A proline held in a loop between two cysteines is the most distinctive residue of this site on the CopZ zinc binding domain-containing protein from Selenihalanaerobacter shriftii. The starting design was an 86-residue minibinder.

Target sequence: MSDCGCDCGCNDVQSKEQESNLLECPTCGEEGKGVPFDVIKTFINKDLRRDITNGEFYICLNSKCKTAYYNKNGDYLFSINGIQKPIWFKEGSKPKIACYCNDITYEQVKKAVNQYDLRSWKEIVLHYNEKIICKCSKLNPTGECCSDNFNKVIDRF

Starting binder: NPPSFPSLGISREQLREIIREVFERNRGNLPRSIRQQREGVLAAFEPFRDWSREQIERRIERLRRRGDPAALFIARVLERILEVAQ

Modelled complex:
Amino acid sequence: MSDCGCDCGCNDVQSKEQESNLLECPTCGEEGKGVPFDVIKTFINKDLRRDITNGEFYICLNSKCKTAYYNKNGDYLFSINGIQKPIWFKEGSKPKIACYCNDITYEQVKKAVNQYDLRSWKEIVLHYNEKIICKCSKLNPTGECCSDNFNKVIDRF
Amino acid sequence: NPPSFPSLGISREQLREIIREVFERNRGNLPRSIRQQREGVLAAFEPFRDWSREQIERRIERLRRRGDPAALFIARVLERILEVAQ
């Protein structure tokens, strides 16, 4: 498969699968989802994570909540102001990123579709980049493949 | 026209002062990340201004039951909001 981000993690033999545990966000109370620790290394500013070596972390999935990540023990709580890249579904975040592995924004997808009639993930990635990178378990803020969201972004345009 | 479940109506300035007060009273018991990112905490709690008394009371109950450092800090902020609100 070569379109819509199915390549994001589908064939990643180095996959660092995160346990799919749920834990309420302490701020808003909505269920958050466990993420691989590699995501924390990617998204939390180095200064804020200096003492963090491991742990069970969760992303708050509520778009209206400004909490990004928290751990099971309650020792850490990180807001969207302390992360290195915006989380696409959080209200007010900019830019909206459609593919984190390959650094493609919603605006770039819009341009690719409308100006070049490119309608697959692979075509759009290769339009902007020399190669395809597929490491969603490390680079995506949820640790999951971006294929469903990327397809929705393509279909908007 | 008030909402269907009216908020307590505290201002951003009141919320900032509440958070500062709770922060100072609890410095030794705060999660490390909260101590290090005070401005981020202020932003994260902004939506509490839109919560009703009932929403806040339910959240406090659940947070107190969890009892971890982040939960207790948030519970104390919410309790102060209830005290400050008319």
């Amino acid at each position: 498969m070569s379109d819509c981000g199915c390549d994001c993690g589908c064939n990643d033999v180095q996959s660092k699968e995160q346990e799919s545990n749920l834990l309420e966000c302490p701020t808003c109370g909505e269920e958050g989802k466990g993420v691989p620790f590699d995501v924390i290394k990617t998204f939390i500013n180095k200064d804020l994570r200096r003492d963090i070596t491991n742990g069970e972390f969760y992303i708050c999935l509520n778009s209206k909540c400004k909490t990004a990540y928290y751990n099971k023990n309650g020792d850490y709580l990180f807001s969207i102001n302390g992360i290195q890249k915006p989380i696409w579904f959080k209200e007010g975040s900019k830019p909206k990123i459609a593919c984190y592995c390959n650094d493609i924004t919603y605006e770039q997808v819009k341009k690719a579709v409308n100006q070049y009639d490119l309608r697959s993930w692979k075509e759009i990635v290769l339009h902007y980049n020399e190669k395809i990178i597929c490491k969603c378990s490390k680079l995506n803020p949820t640790g999951e493949c971006c294929s469903d969201n990327f397809n929705k972004v393509i279909d908007r345009f | 026209n008030p909402p269907s479940f009216p908020s307590l109506g505290i201002s951003r300035e009141q919320l900032r002062e509440i958070i500062r007060e709770v922060f100072e009273r609890n410095r030794g018991n705060l999660p490390r990340s909260i101590r290090q990112q005070r401005e981020g905490v202020l932003a994260a709690f902004e939506p509490f201004r839109d919560w009703s008394r009932e929403q806040i009371e339910r959240r406090i109950e659940r947070l107190r039951r969890r009892g971890d450092p982040a939960a207790l800090f948030i519970a104390r902020v919410l309790e102060r909001i209830l005290e400050v609100a008319q």

The structures were computed, and every effect on binding was judged from a model's assessment of the interface, without measurement. Each round mutated the current lead, which was replaced only by a variant that outperformed it.

## Round 1: Binder positions 48 and 69

Phe48 to Gln in helix 2, with Pro69 to Gln in helix 4, was strongly disfavored by the calculation. Phe48 had rested against target Thr27, whereas its replacement lay against target Lys64 and Cys65. Gln69 only grazed target Gly74, where the proline had sat closely. Trading rings for flexible polar chains may have loosened the fit.

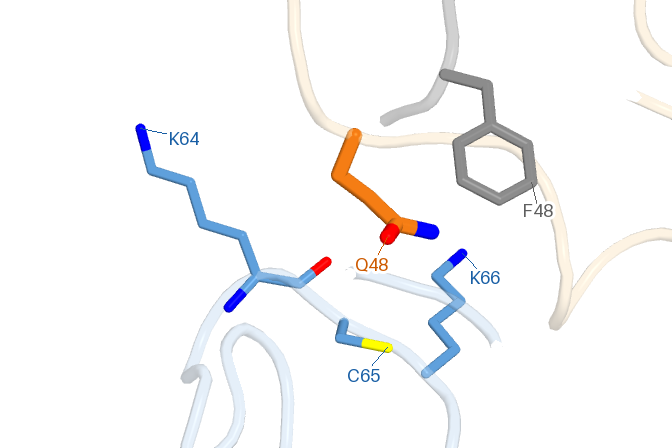
Phe48 to Gln near target Lys64, Cys65 and Lys66, with the old binder laid onto the new pose (old side chain gray, new orange, target blue). Dashes in these pictures mark polar contacts in a single prediction; the discussion ignores those that don't recur across predictions.

## Round 2: Binder positions 40 and 44

Gly40 to Thr and Ala44 to Asn, both in helix 2, underperformed in silico. Thr40 kept the backbone hydrogen bond to target Ser79 and reached target Asn81. Ala44 had touched target Lys66, but Asn44 merely brushed its surroundings. The binder also lost contacts with target Thr27 and Cys28, suggesting that the larger polar residues shifted the helix.

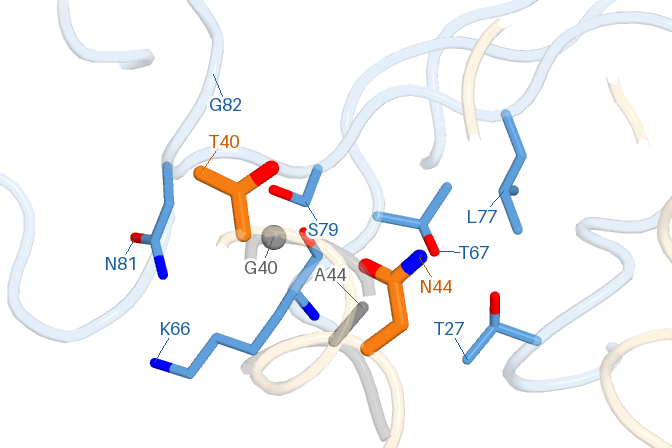
Gly40 to Thr and Ala44 to Asn near target Thr27, Lys66, Ser79 and Asn81.

## Round 3: Binder positions 33 and 68

With the loop mutations Ser33 to Asn and Asp68 to Phe, the design was far less likely to bind, by the model. Ser33 had hydrogen-bonded to the backbone of target Leu77, and Asp68 had lain against target Asn73 and Gly74. The variant could not be placed reliably, leaving the cause unresolved.

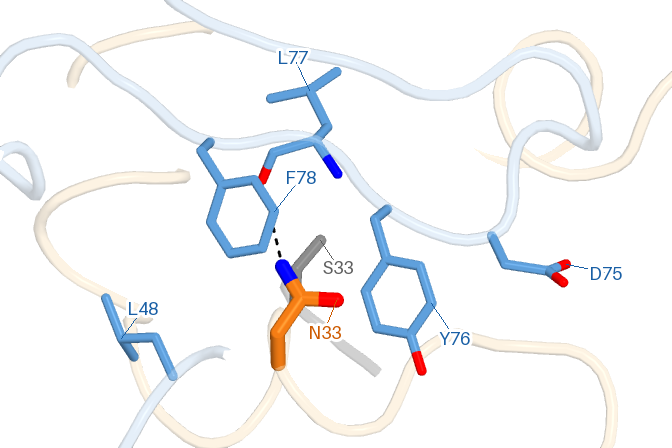
Ser33 to Asn near target Tyr76, Leu77 and Phe78.

## Round 4: Binder positions 32 and 48

Arg32 to Glu, in a loop, and Phe48 to Tyr were together predicted to destabilize the complex. Tyr48 kept the contact with target Thr27 and added a hydrogen bond to its backbone. Arg32 had skimmed target Asp51, and Glu32 put a negative charge near that acid, making repulsion a plausible explanation.

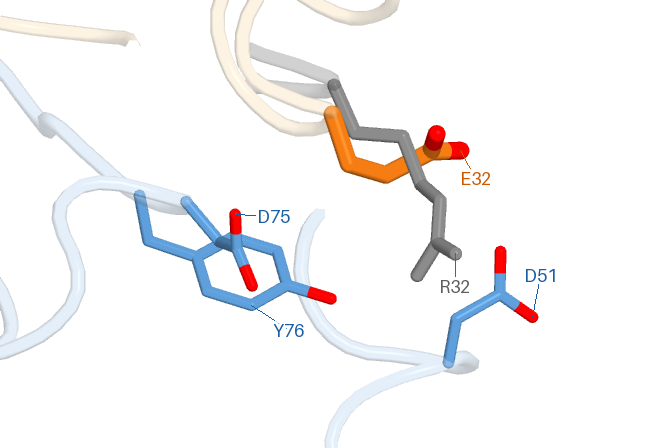
Arg32 to Glu near target Asp51, Asp75 and Tyr76.

## Round 5: Binder positions 48 and 68

Phe48 to Tyr with Asp68 to Asn outperformed the current lead in silico, and both were carried forward. Tyr48 again hydrogen-bonded to the backbone of target Thr27, using the hydroxyl that phenylalanine lacks. Asn68 stayed against target Asn73 and Gly74 and added a hydrogen bond to the backbone of target Lys72. Neither mutation was isolated, although the result cast further suspicion on Glu32 in round 4.

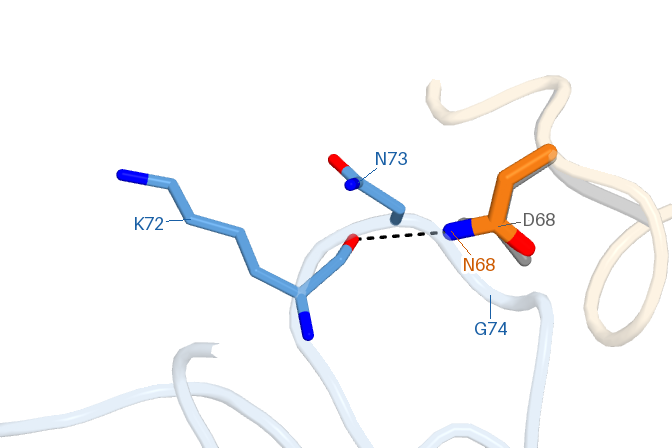
Asp68 to Asn near target Lys72, Asn73 and Gly74.

## Round 6: Binder position 44

Ala44 to Val was predicted to stabilize the complex, and this variant became the current lead. Alanine had touched target Lys66, whereas valine nestled against target Thr27 and Ser79. A branched nonpolar side chain probably filled this space better than either alanine or the asparagine of round 2.

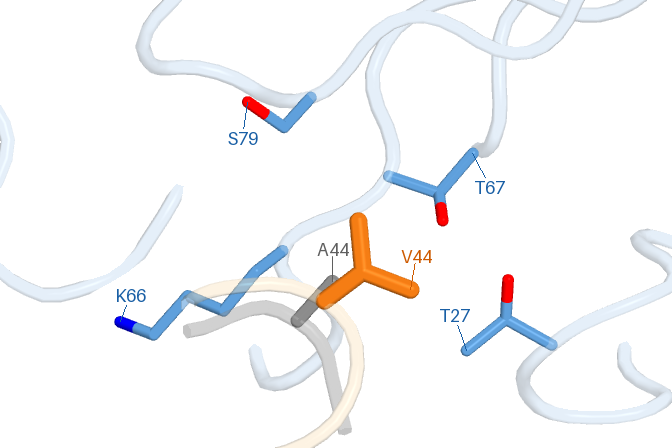
Ala44 to Val near target Thr27, Lys66 and Ser79.

## Round 7: Binder positions 33 and 62

The calculation disfavored Ser33 to Asp combined with Arg62 to Val in helix 3. Asp33 lacked the serine's hydrogen bond to the backbone of target Leu77, and binder Gln37 lost its own bond there. Valine could not maintain the salt bridge with target Glu24. Later variants lost that bridge without penalty, so the disturbed loop seemed the likelier cause.

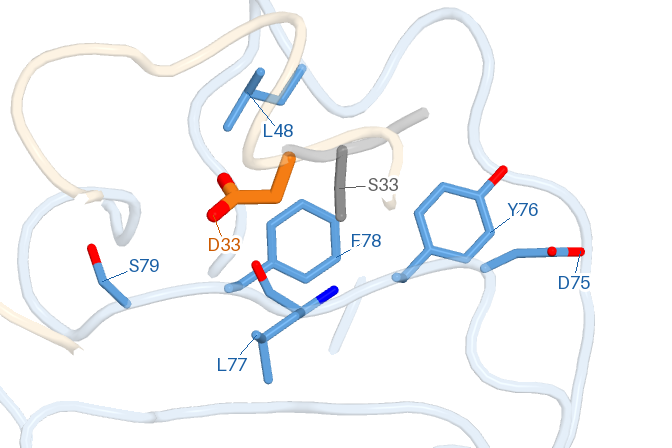
Ser33 to Asp near target Tyr76, Leu77 and Phe78.

## Round 8: Binder position 66

Arg66 to Gln, in helix 3, performed on a par with the current lead in silico and was not kept. Arginine had touched target Pro26 and hydrogen-bonded to the backbone of target Glu24. Glutamine still bonded to Glu24, which may have compensated. Binder Asn68 lost its bond to target Lys72 at no evident cost.

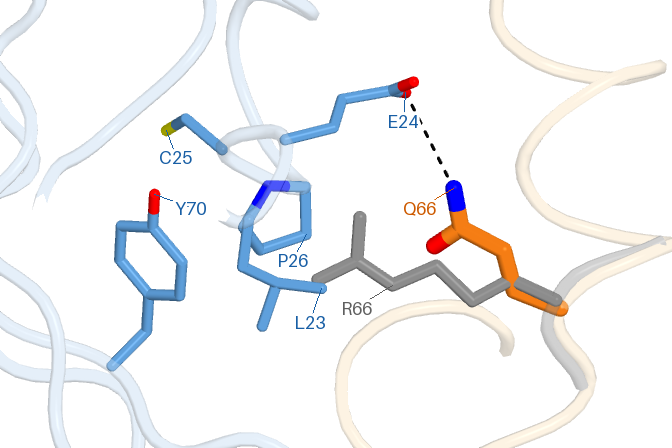
Arg66 to Gln near target Glu24 and Pro26.

## Round 9: Binder positions 32 and 63

Arg32 to Glu with Leu63 to Lys, in helix 3, was predicted to destabilize the complex severely. In the current lead, Arg32 formed a salt bridge with target Asp51, and Leu63 leaned on target Pro26. No dependable arrangement emerged for the variant. Reversing one charge and placing another against a nonpolar ring could each have contributed.

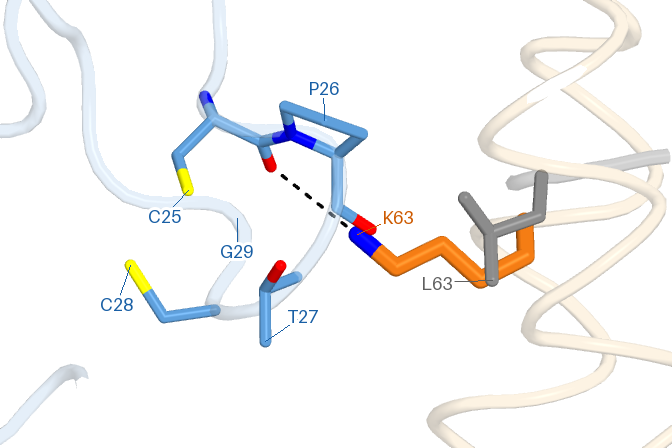
Leu63 to Lys near target Pro26 and Thr27.

## Round 10: Binder positions 44 and 47

Val44 to Ile and Pro47 to Tyr, both in helix 2, were favored by the calculation and entered the current lead. Ile44 retained target Thr27 and Ser79 and reached Leu77 as well. Pro47 had touched target Lys66, while Tyr47 spread across target Thr27, Cys28, Lys64 and Cys65. Broader surface coverage probably helped, though the credit could not be divided. Binder Ser33 also moved its hydrogen bond from target Leu77 to the backbone of target Leu48.

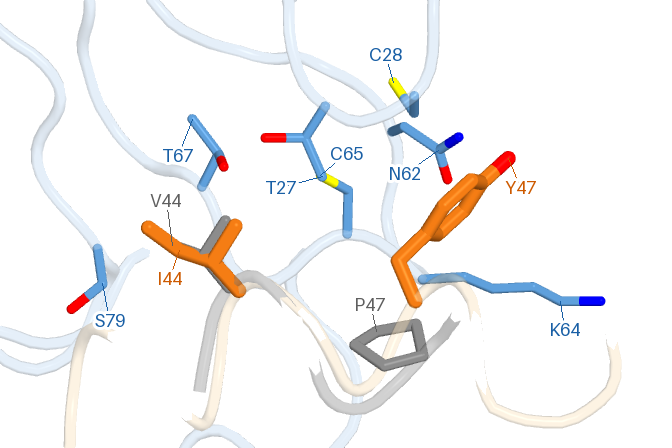
Val44 to Ile and Pro47 to Tyr near target Thr27, Cys28, Cys65 and Ser79.

## Round 11: Binder positions 47 and 59

Tyr47 to Arg with Arg59 to His, in helix 3, left predicted binding essentially unchanged. Arg47 covered much of the same target surface, suggesting that reach mattered more than aromaticity. His59 kept the arginine's hydrogen bonds to the backbone of target Pro26 and Thr27, but not Cys25. The salt bridge between binder Arg62 and target Glu24 disappeared.

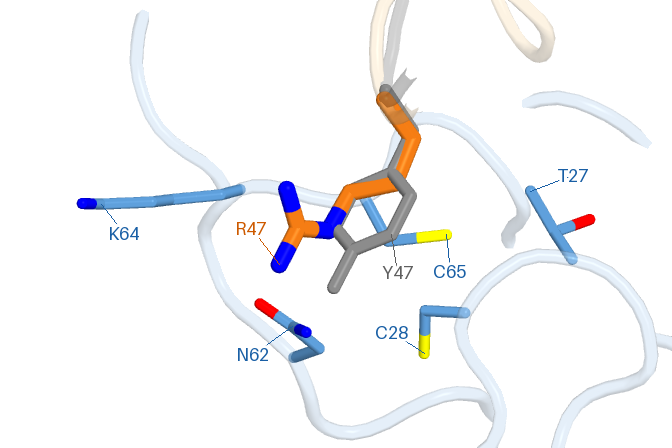
Tyr47 to Arg near target Thr27, Cys28 and Cys65.

## Round 12: Binder positions 59 and 66

Arg59 to Asn and Arg66 to Glu made the design about equally likely to bind, by the model. Both positions gave up their hydrogen bonds to the target backbone, with Asn59 only grazing target Thr27 and Glu66 making no lasting contact. Binder Arg62 gained a bond to the backbone of target Pro26, but the contacts did not fully explain this tolerance.

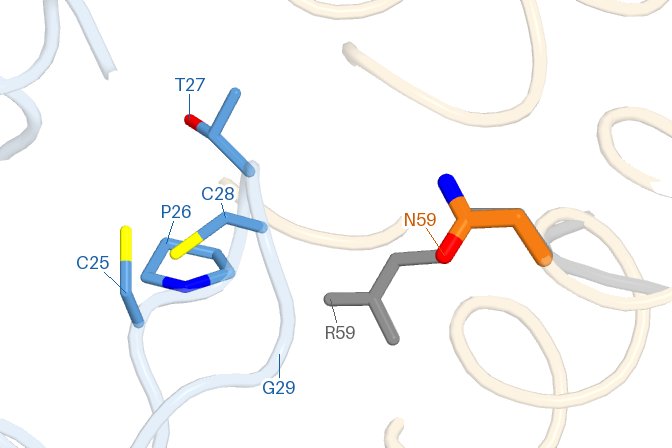
Arg59 to Asn near target Cys25, Pro26 and Thr27.

## Round 13: Binder positions 37 and 66

Gln37 to Phe, in a loop, with binder Arg66 to Lys underperformed by a wide margin in silico. Gln37 had fitted against target Leu48 and Phe78 while hydrogen-bonding to the backbone of target Leu77 and Ser79. Phenylalanine, which has no polar side-chain group, lost all of this. The new lysine formed a salt bridge with target Glu24, and its position had tolerated other changes, so Phe37 was the likelier source of trouble.

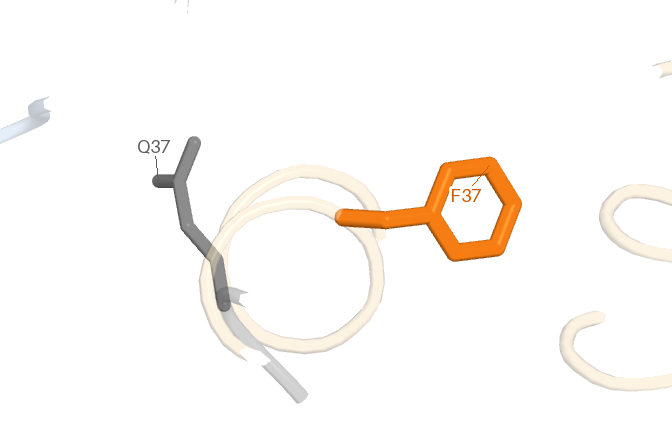
Gln37 to Phe, with the old binder laid onto the new pose and no target residue close enough to be drawn.

## Round 14: Binder positions 66 and 68

The calculation was indifferent to Arg66 to Met with Asn68 to Thr. Met66 lost the arginine's backbone hydrogen bond but lay against target Glu24 and Pro26, and Thr68 met target Asn73 and Gly74 as asparagine had. Similar surface contact apparently sufficed.

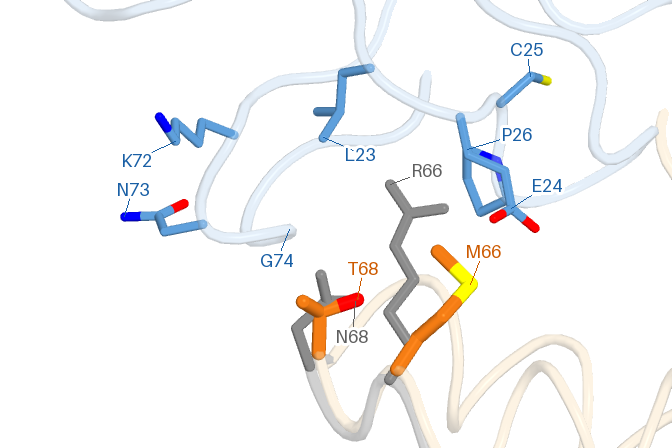
Arg66 to Met and Asn68 to Thr near target Glu24, Pro26, Asn73 and Gly74.

## Round 15: Binder positions 59 and 68

Arg59 to His with Asn68 to Asp matched the current lead in silico. His59 again bonded to the backbone of target Pro26 and Thr27, while Asp68 kept target Gly74 but lost Asn73. Since restoring aspartate carried no clear cost here, Tyr48 may have mattered more in round 5.

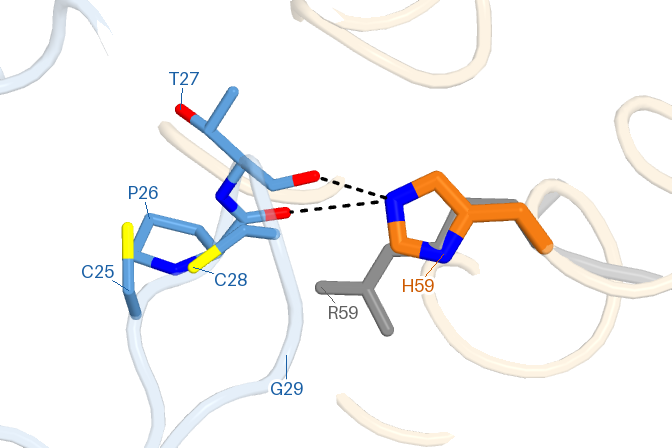
Arg59 to His near target Cys25, Pro26 and Thr27.

## Round 16: Binder positions 6 and 7

Pro6 to Val and Ser7 to Leu were predicted to have little effect on the complex. Neither loop position engaged the target consistently before or after, so the added nonpolar surface presumably found no partner.

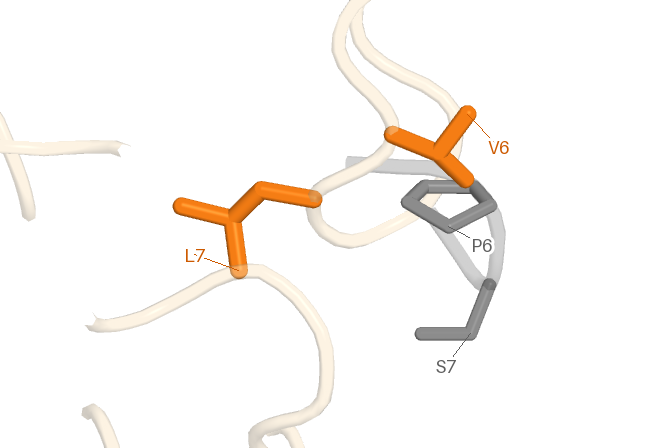
Pro6 to Val and Ser7 to Leu, with no target residue close enough to be drawn.

## What the predictions favor

The best design came from round 10 and carried Ala44 to Ile, Pro47 to Tyr, Phe48 to Tyr and Asp68 to Asn. It far outperformed the starting binder in silico, and its interface was predicted with confidence.

Final binder: NPPSFPSLGISREQLREIIREVFERNRGNLPRSIRQQREGVLAIFEYYRDWSREQIERRIERLRRRGNPAALFIARVLERILEVAQ

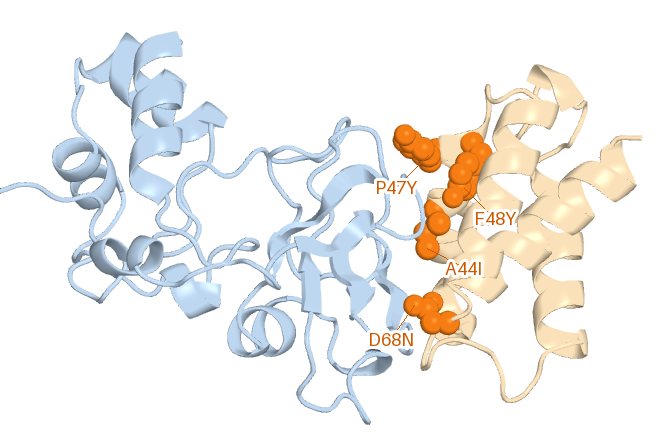
The final complex, with the target pale blue, the binder pale orange and side chains differing from the start as orange spheres.

The predictions favored close coverage of the target's Pro26 and Thr27 loop. In the binder, this meant a branched nonpolar residue at 44, a long side chain such as tyrosine or arginine at 47, and an aromatic ring at 48, apparently best with a hydroxyl for the Thr27 backbone. Binder Leu63 and Ile74 supplied nonpolar contact with Pro26.

Along the target strand around Leu77, the favored designs kept a small Ser33 and a hydrogen-bonding Gln37, while binder Gly40 and Ala70 made backbone bonds to target Ser79 and Gly74. Binder positions 59, 66 and 68 accepted varied side chains.

The calculations argued against an acid at binder position 32, near target Asp51, and against aspartate or asparagine at 33, phenylalanine at 37 or 68, asparagine at 44, glutamine at 48 and lysine at 63. Each of these warnings came from paired mutations and so remained an inference.